# Substitutions in a minibinder against a Solirubrobacter response regulator

The target is a two-component system response regulator from Solirubrobacter, possibly a single domain of it.

Target sequence: MTNAVATDGPPPRDQGARLSDRFQRSRIPALPTVLFADASEDYRSMARDALLEGRNVTDMRTVSDGGALLAYLQRAGATEGAVTPVPSLIVIDADLPGTPAGKEAVAALKSDPRTKRIPIVVLGASDEPAQTSAWYDVGANTYIVKPVTFLALVRLMKVFTAYWLETAELPPDQAA

Starting binder sequence: MSEENKKLYKFLKEFFKENGFNMKYLKFVANEIRMMLIHLKKKGIKLTEEERKEFIKEQAKEILKELEQ

Co-folded model of the target and the binder:
């Protein structure tokens, strides 16, 4: 199954209009992208299934470690051979391994001008305030206790979709 | 998927067919049980193959009971 590729370039302009010629909608809006970073193939697969179960209109991309996370973000928005969308939200497992790992990965993203504006949600096992506070100290925007049921994960994916829409600042009246 | 997940899905599919459970719930039930098994593994709880099969059957019945209410 190939990923959908956007149409081959810009649509033709409406030649009947003298001013702005476009009263046509020129393009299909790209789906918002959530970048989900988790070392567990099972959990990445569960998250994708949960997104589909909720029928969310959200693109999910996954990486398995901190190195892959940074590599993804260095490619995002580039035109050199592959389309890698810039995520609207990054979700990071607290136990994400690699170089950087865990909190180091969050700190790295928040120190980089290219990525610091992207909201970061951390999924972790602990609800202890001291442990969760440490994640906010390195720049996480939100810490959420990682779901242990599929139903809770489905509900969480719906929250992520709503969060993207709230953050996008592009209400439907701009698309008309 | 992992080999364990494929094995779980096949086992559950056969269990559903043998008991006449509504197949529309198969994927959801499998995903709930996968989450439970991931959690047990993370806690270091090991199940023998027979204990694993019994666990899967028991949890499938419990989940289905809740879905049908």
């Amino acid at each position: 199954m190939t990923n959908a590729v956007a149409t081959d370039g810009p649509p033709p302009r409406d030649q009947g209009a003298r001013l702005s010629d476009r009263f046509q909608r020129s393009r299909i809006p790209a789906l918002p992208t959530v970048l989900f970073a988790d070392a567990s193939e099972d959990y990445r697969s569960m998250a994708r299934d949960a997104l589909l179960e909720g029928r969310n209109v959200t693109d999910m991309r996954t990486v398995s470690d901190g190195g892959a996370l940074l590599a993804y973000l260095q490619r995002a928005g580039a035109t050199e051979g592959a389309v890698t969308p810039v995520p609207s939200l990054i979700v990071i497992d607290a136990d994400l391994p690699g170089t950087p790992a865990g909190k180091e990965a969050v700190a790295a993203l928040k120190s980089d001008p290219r990525t610091k504006r992207i909201p970061i949600v951390v999924l972790g096992a602990s609800d202890e305030p001291a442990q969760t506070s440490a994640w906010y100290d390195v720049g996480a925007n939100t810490y959420i206790v990682k779901p242990v049921t599929f139903l809770a994960l489905v509900r969480l994916m719906k929250v992520f979709t709503a969060y993207w829409l709230e953050t996008a600042e592009l209400p439907p009246d701009q698309a008309a | 998927m992992s080999e364990e997940n494929k094995k779980l899905y096949k086992f559950l599919k056969e269990f559903f067919k043998e008991n006449g459970f509504n197949m529309k719930y198969l994927k959801f039930v499998a995903n709930e049980i996968r989450m439970m098994l991931i959690h047990l593994k993370k806690k270091g709880i090991k199940l023998t193959e027979e204990e694993r099969k019994e666990f899967i059957k028991e949890q499938a019945k419990e989940i289905l009971k809740e879905l049908e209410q």

All structures and binding outcomes described here are computational predictions, and none has been measured.

## Trial 1. N31G

The starting design is the first reference. Its N31, in helix 2, rests against target M46 and F150 and is replaced by glycine. The calculation disfavors the substitution. No reliable pose emerges; lost side-chain contact or a more flexible helix may be responsible.

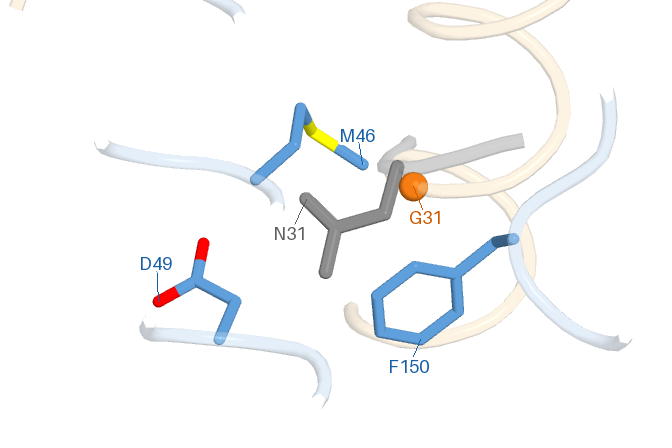
N31G beside target M46, D49 and F150, with the old side chain in gray, the new residue in orange and target residues in blue. In every panel, a dashed line is a polar contact in that particular model; some don't hold up in repeat predictions, and the text doesn't count them.

## Trial 2. E32D and I38V

Binder E32 hydrogen-bonds to the backbone of target F150 and L151, while binder I38 touches target D42. Shortening both side chains is disfavored. The binding geometry becomes uncertain. Aspartate may fail to reach the target backbone, although its effect cannot be separated from that of valine.

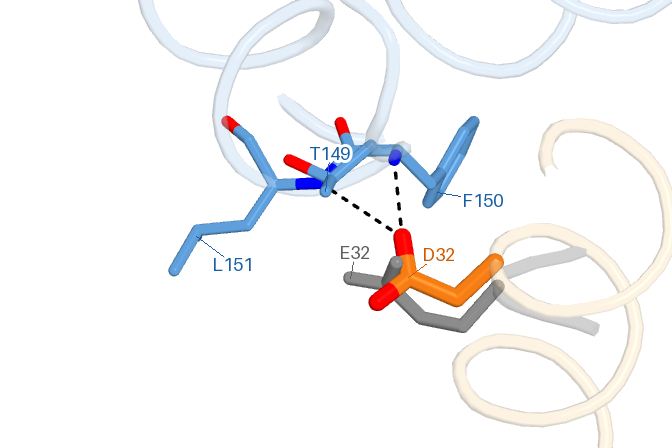
E32D with target T149, F150 and L151.

## Trial 3. N31A and M35K

Binder N31 becomes alanine, and M35, which nestles among target Y43, M46, V148, T149 and F150, becomes lysine. The pair is disfavored, and the variant cannot be placed with confidence. A charge in this largely nonpolar pocket is a plausible cause, but N31A may contribute.

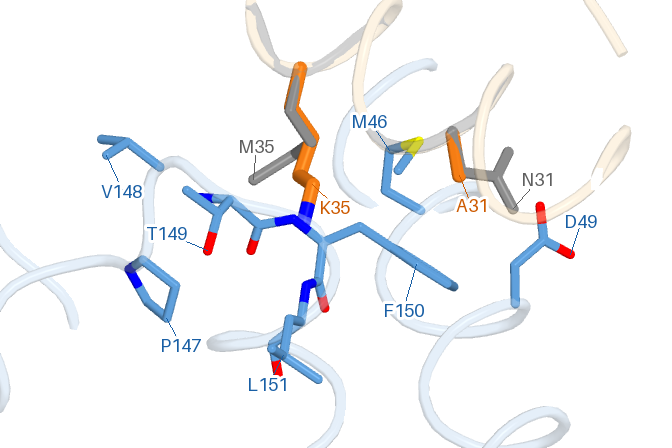
N31A and M35K overlaid on the reference pose, near target M46, V148 and F150.

## Trial 4. F28L and E32S

Binder F28 and E32, both in contact with target F150, become leucine and serine. The calculation favors the reference. The variant has no dependable pose, perhaps because it gives up both an aromatic contact and the carboxylate that meets the target backbone.

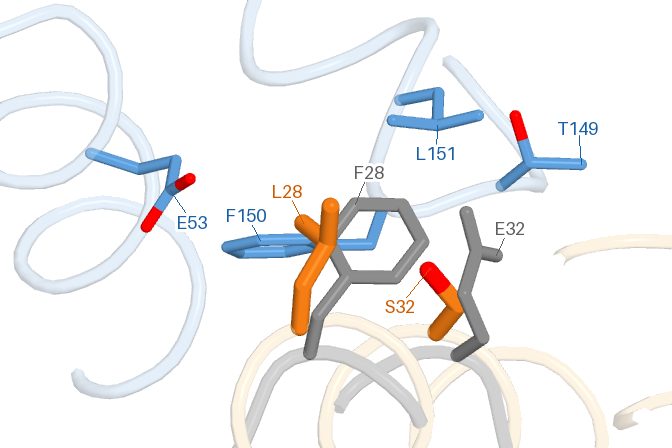
F28L and E32S with target E53, F150 and L151.

## Trial 5. M1Y and E32S

E32S is now paired with tyrosine at binder M1, a loop residue without persistent target contact. This combination is also disfavored, with an unresolved binding mode. Suspicion falls on the shared loss of E32, though neither trial isolates it.

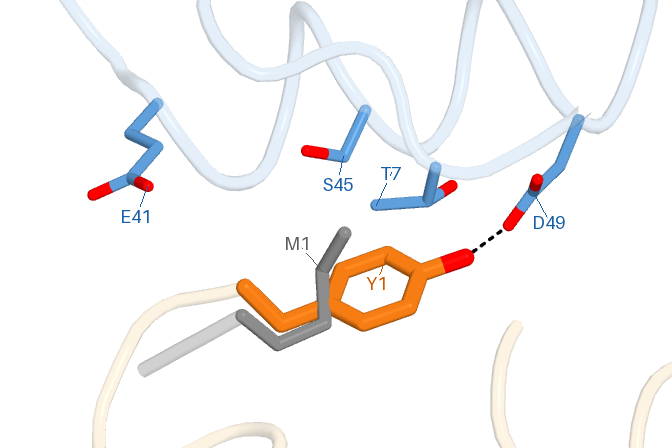
M1Y with target T7, E41, S45 and D49.

## Trial 6. M35R

Arginine alone replaces binder M35 in the pocket lined by target Y43, M46 and V148. The substitution is disfavored by the calculation. No trustworthy pose results, but the outcome suggests that this pocket accommodates a flexible nonpolar side chain better than a bulky cation.

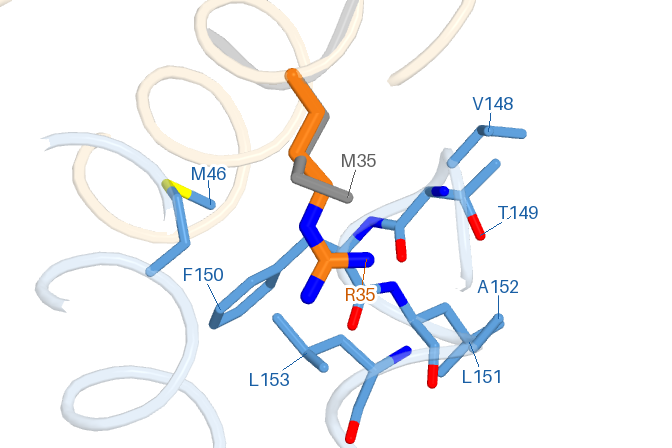
M35R superimposed on the reference pose, among target M46, V148, F150 and L153.

## Trial 7. I38Y

Binder I38, lying against target D42, becomes tyrosine. The calculation strongly favors this variant, which becomes the reference. Y38 meets target Y43 and M46 and hydrogen-bonds to target K146, so its ring probably extends the nonpolar interface around binder M35. Elsewhere, binder K27 gains a salt bridge to target E53, binder E4 approaches the like-charged target D42, and binder F28 leaves target F150.

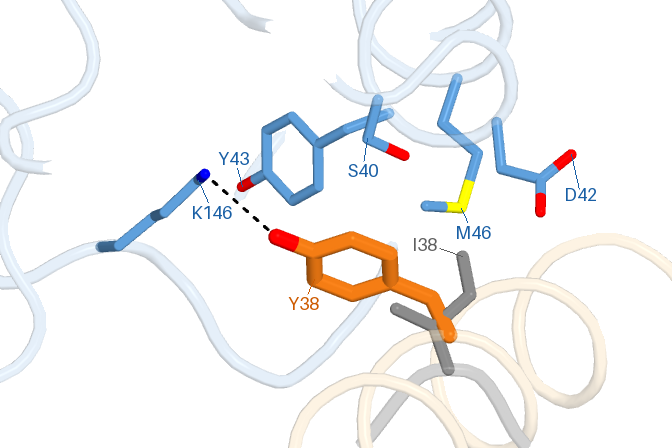
I38Y with target D42, Y43, M46 and K146.

## Trial 8. K27R and N31G

In helix 2, binder K27 pairs with target E53, and binder N31 touches target F150. Replacing them with arginine and glycine leaves the prediction essentially unchanged, and the reference is kept. R27 only grazes target D49, L52, E53 and F150, as G31 does target M46 and F150. Binder F28 settles against target E53, F150 and L151, and two like-charge approaches disappear. These shifts, or support from Y38, may explain why glycine is tolerated here, unlike in trial 1.

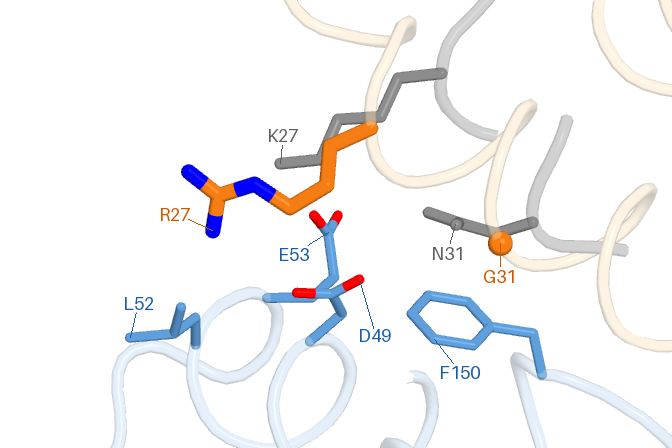
K27R and N31G with target D49, L52, E53 and F150.

## Trial 9. K27P and E32R

Proline replaces binder K27, the partner of target E53, and arginine replaces binder E32 at the backbone of target F150 and L151. Together they are strongly disfavored, leaving no credible pose. Proline could distort helix 2, and arginine cannot accept hydrogen bonds as glutamate does; either might suffice.

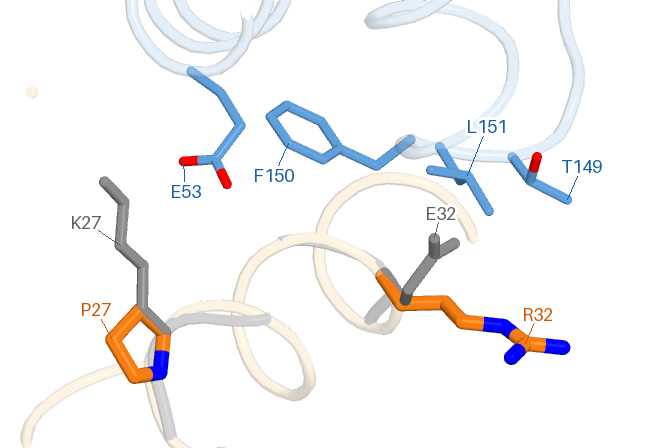
K27P and E32R overlaid on the reference pose, near target E53, F150 and L151.

## Trial 10. K41P

Binder K41, which forms a salt bridge from helix 2 to target D42, becomes proline. The calculation disfavors the change. P41 makes no lasting target contact, and the bridge from binder K27 to target E53 also disappears, suggesting a disturbance along the helix.

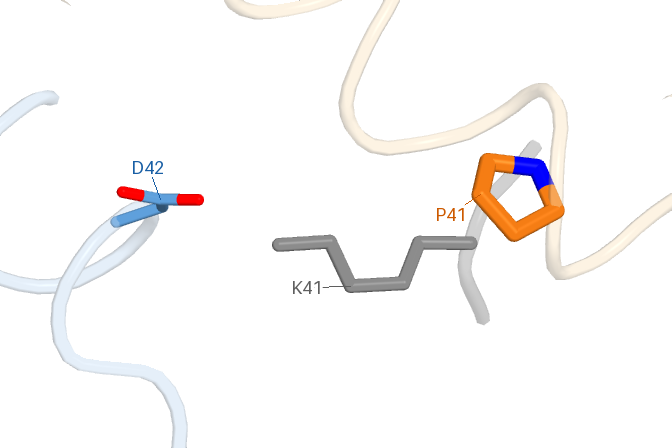
K41P with target D42.

## Trial 11. N22D

Aspartate replaces binder N22, a loop residue with no stable target contact. The calculation is indifferent, and the substitution is not retained. D22 likewise stays off the target, which probably explains why its charge matters little.

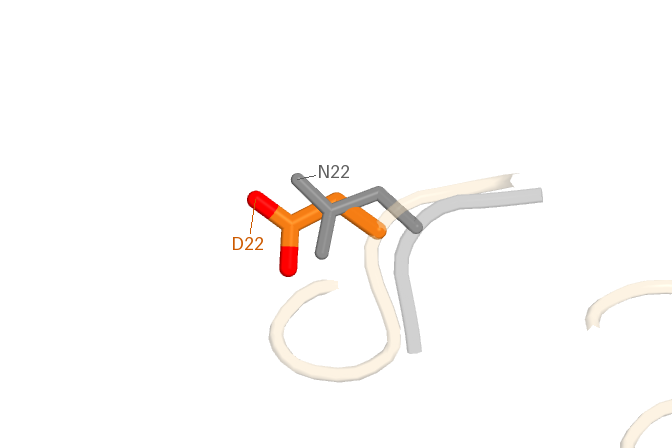
N22D, with no target residue near enough to be drawn.

## Trial 12. M35P and H39F

Binder M35, now surrounded by target Y43, M46, V148, T149 and L153, becomes proline, while binder H39, beside target V148, becomes phenylalanine. The variant is heavily disfavored and cannot be positioned reliably. Proline would be expected to vacate the pocket and disrupt the helix, but the share due to H39F is unknown.

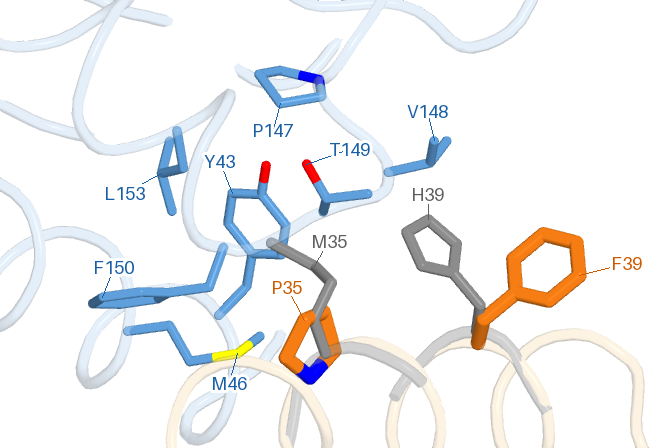
M35P and H39F placed on the reference pose, with target Y43, M46, P147 and V148.

## Trial 13. N31M

Methionine replaces binder N31 next to target F150. The reference is favored over this variant. M31 contacts target D49 and F150, and binder N5 gains a hydrogen bond to target D42, but the salt bridges of binder K27 and K41 are lost. The longer side chain may shift the helix while offering target D49 no good polar partner.

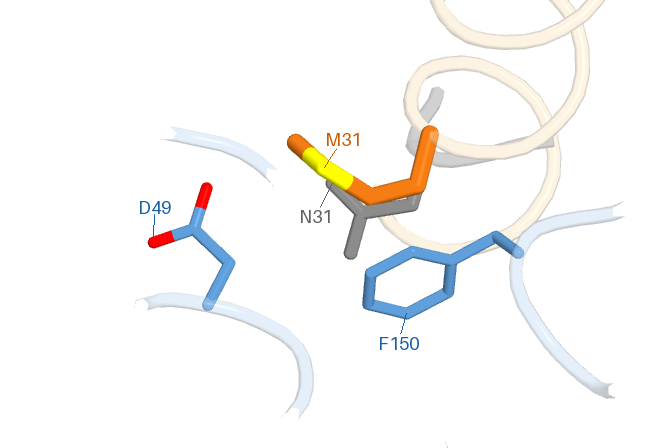
N31M with target D49 and F150.

## Trial 14. E32D and M35A

Binder E32, at the backbone of target F150 and L151, and binder M35, in the adjoining pocket, are both shortened. The calculation disfavors this by a wide margin, and the pose is uncertain. Reduced hydrogen-bonding reach and an underfilled pocket are both plausible causes.

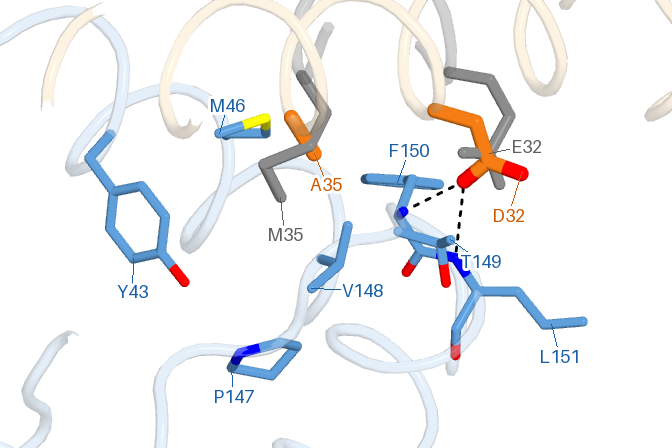
E32D and M35A with target Y43, M46, V148, F150 and L151.

## Trial 15. N5S and K27R

Binder N5, in helix 1, only brushes target S45, while binder K27 bridges to target E53. Their replacement by serine and arginine is strongly favored, and both are carried into the new reference. S5 hydrogen-bonds to target D42, as does binder S2, and binder M1 makes a backbone hydrogen bond to target E41. R27 merely skims target D49, L52 and E53. Binder K41 loses its salt bridge, while binder E4 and K42 escape nearby like charges. The newly engaged N-terminus may explain the gain, although neither substitution is tested alone.

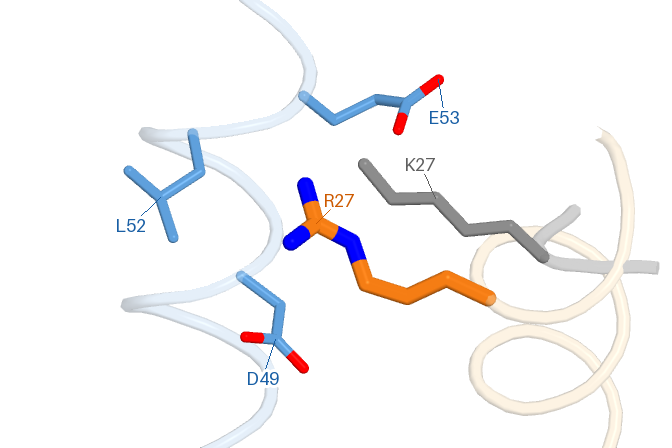
K27R with target D49, L52 and E53.

## Trial 16. R34Y

Tyrosine replaces binder R34, which forms salt bridges with target D42 and D49, hydrogen-bonds to target S45 and the D42 backbone, and lies along target M46. The substitution is strongly disfavored. Y34 keeps only the M46 contact, implying that this acidic surface depends on the charge and hydrogen-bond donors of arginine.

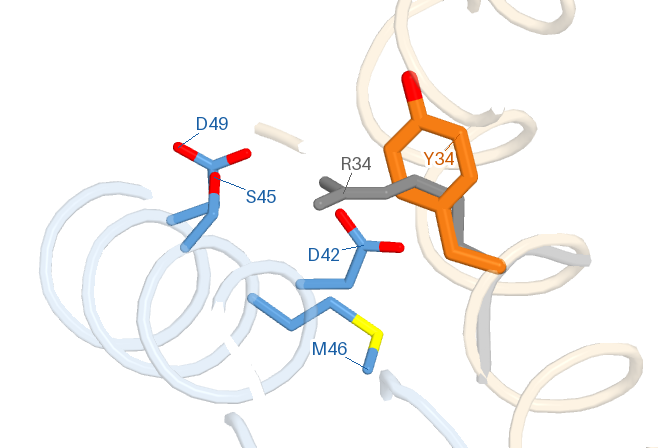
R34Y with target D42, S45, M46 and D49.

## Trial 17. R34E and Y38I

Binder R34, between target D42 and D49, reverses charge, and binder Y38, against target Y43, M46 and K146, reverts to isoleucine. The calculation strongly disfavors the pair and yields no convincing pose. Repulsion from the aspartates and loss of the ring probably both contribute, consistent with trials 7 and 16.

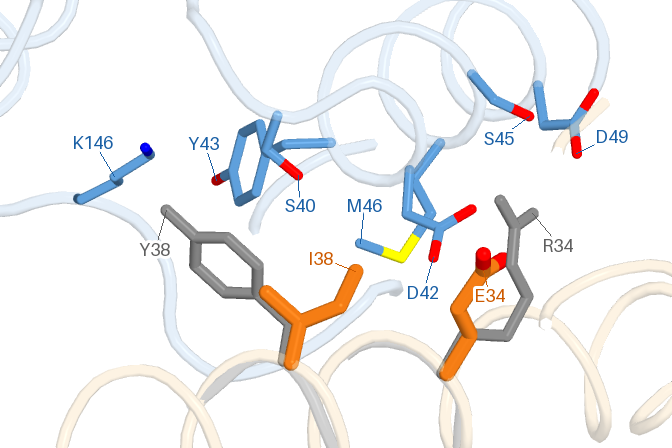
R34E and Y38I superimposed on the reference pose, with target D42, Y43, D49 and K146.

## Trial 18. Y38H

Histidine replaces binder Y38, which contacts target Y43 and M46 and hydrogen-bonds to target K146. Neither version is clearly favored, so tyrosine stays. H38 retains only the Y43 contact; binder R34 loses its backbone hydrogen bond to target D42, and binder K42 nears target K146. A ring against Y43 therefore appears more important than the tyrosine hydroxyl.

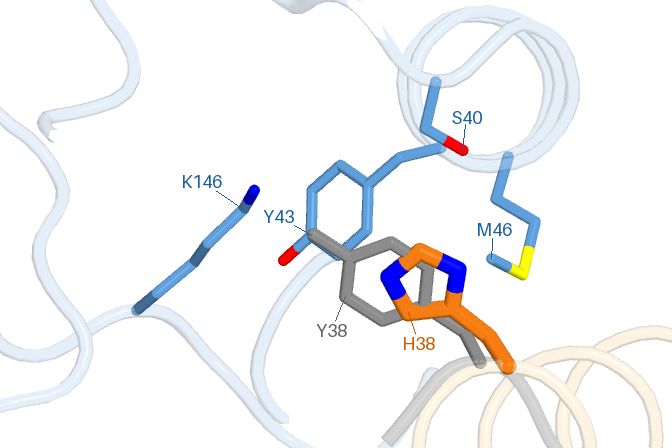
Y38H with target Y43, M46 and K146.

## Final design and target preferences

The best design is that of trial 15, carrying N5S, K27R and I38Y. It is strongly favored over the start, and its interface is predicted with confidence.

Final binder sequence: MSEESKKLYKFLKEFFKENGFNMKYLRFVANEIRMMLYHLKKKGIKLTEEERKEFIKEQAKEILKELEQ

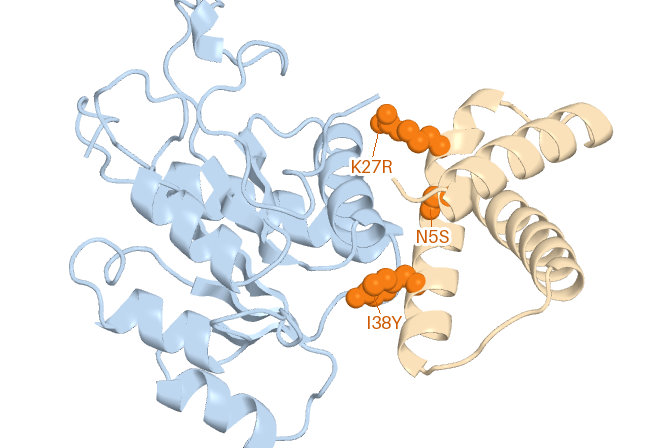
The final complex, with the target in pale blue, the binder in pale orange and side chains that differ from the start as orange spheres.

The predictions favor an interface carried by binder helix 2. Single substitutions support arginine at 34 between target D42 and D49, nonpolar methionine at 35 among target Y43, M46 and V148, and an aromatic ring at 38 against target Y43. Glutamate at 32 appears suited to the backbone of target F150 and L151, although it is only ever changed alongside another residue.

Around this core, the favored model places binder F28 and N31 against target F150, with N31 also hydrogen-bonding to target D49. Binder H39 meets target P147 and V148, binder K42 pairs with target D95, and small polar serines at binder positions 2 and 5 engage target D42.

The predictions argue against positive charge at binder position 35, loss of the cation at 34, methionine at 31, shortening or reversing the charge of the side chain at 32, and proline within helix 2.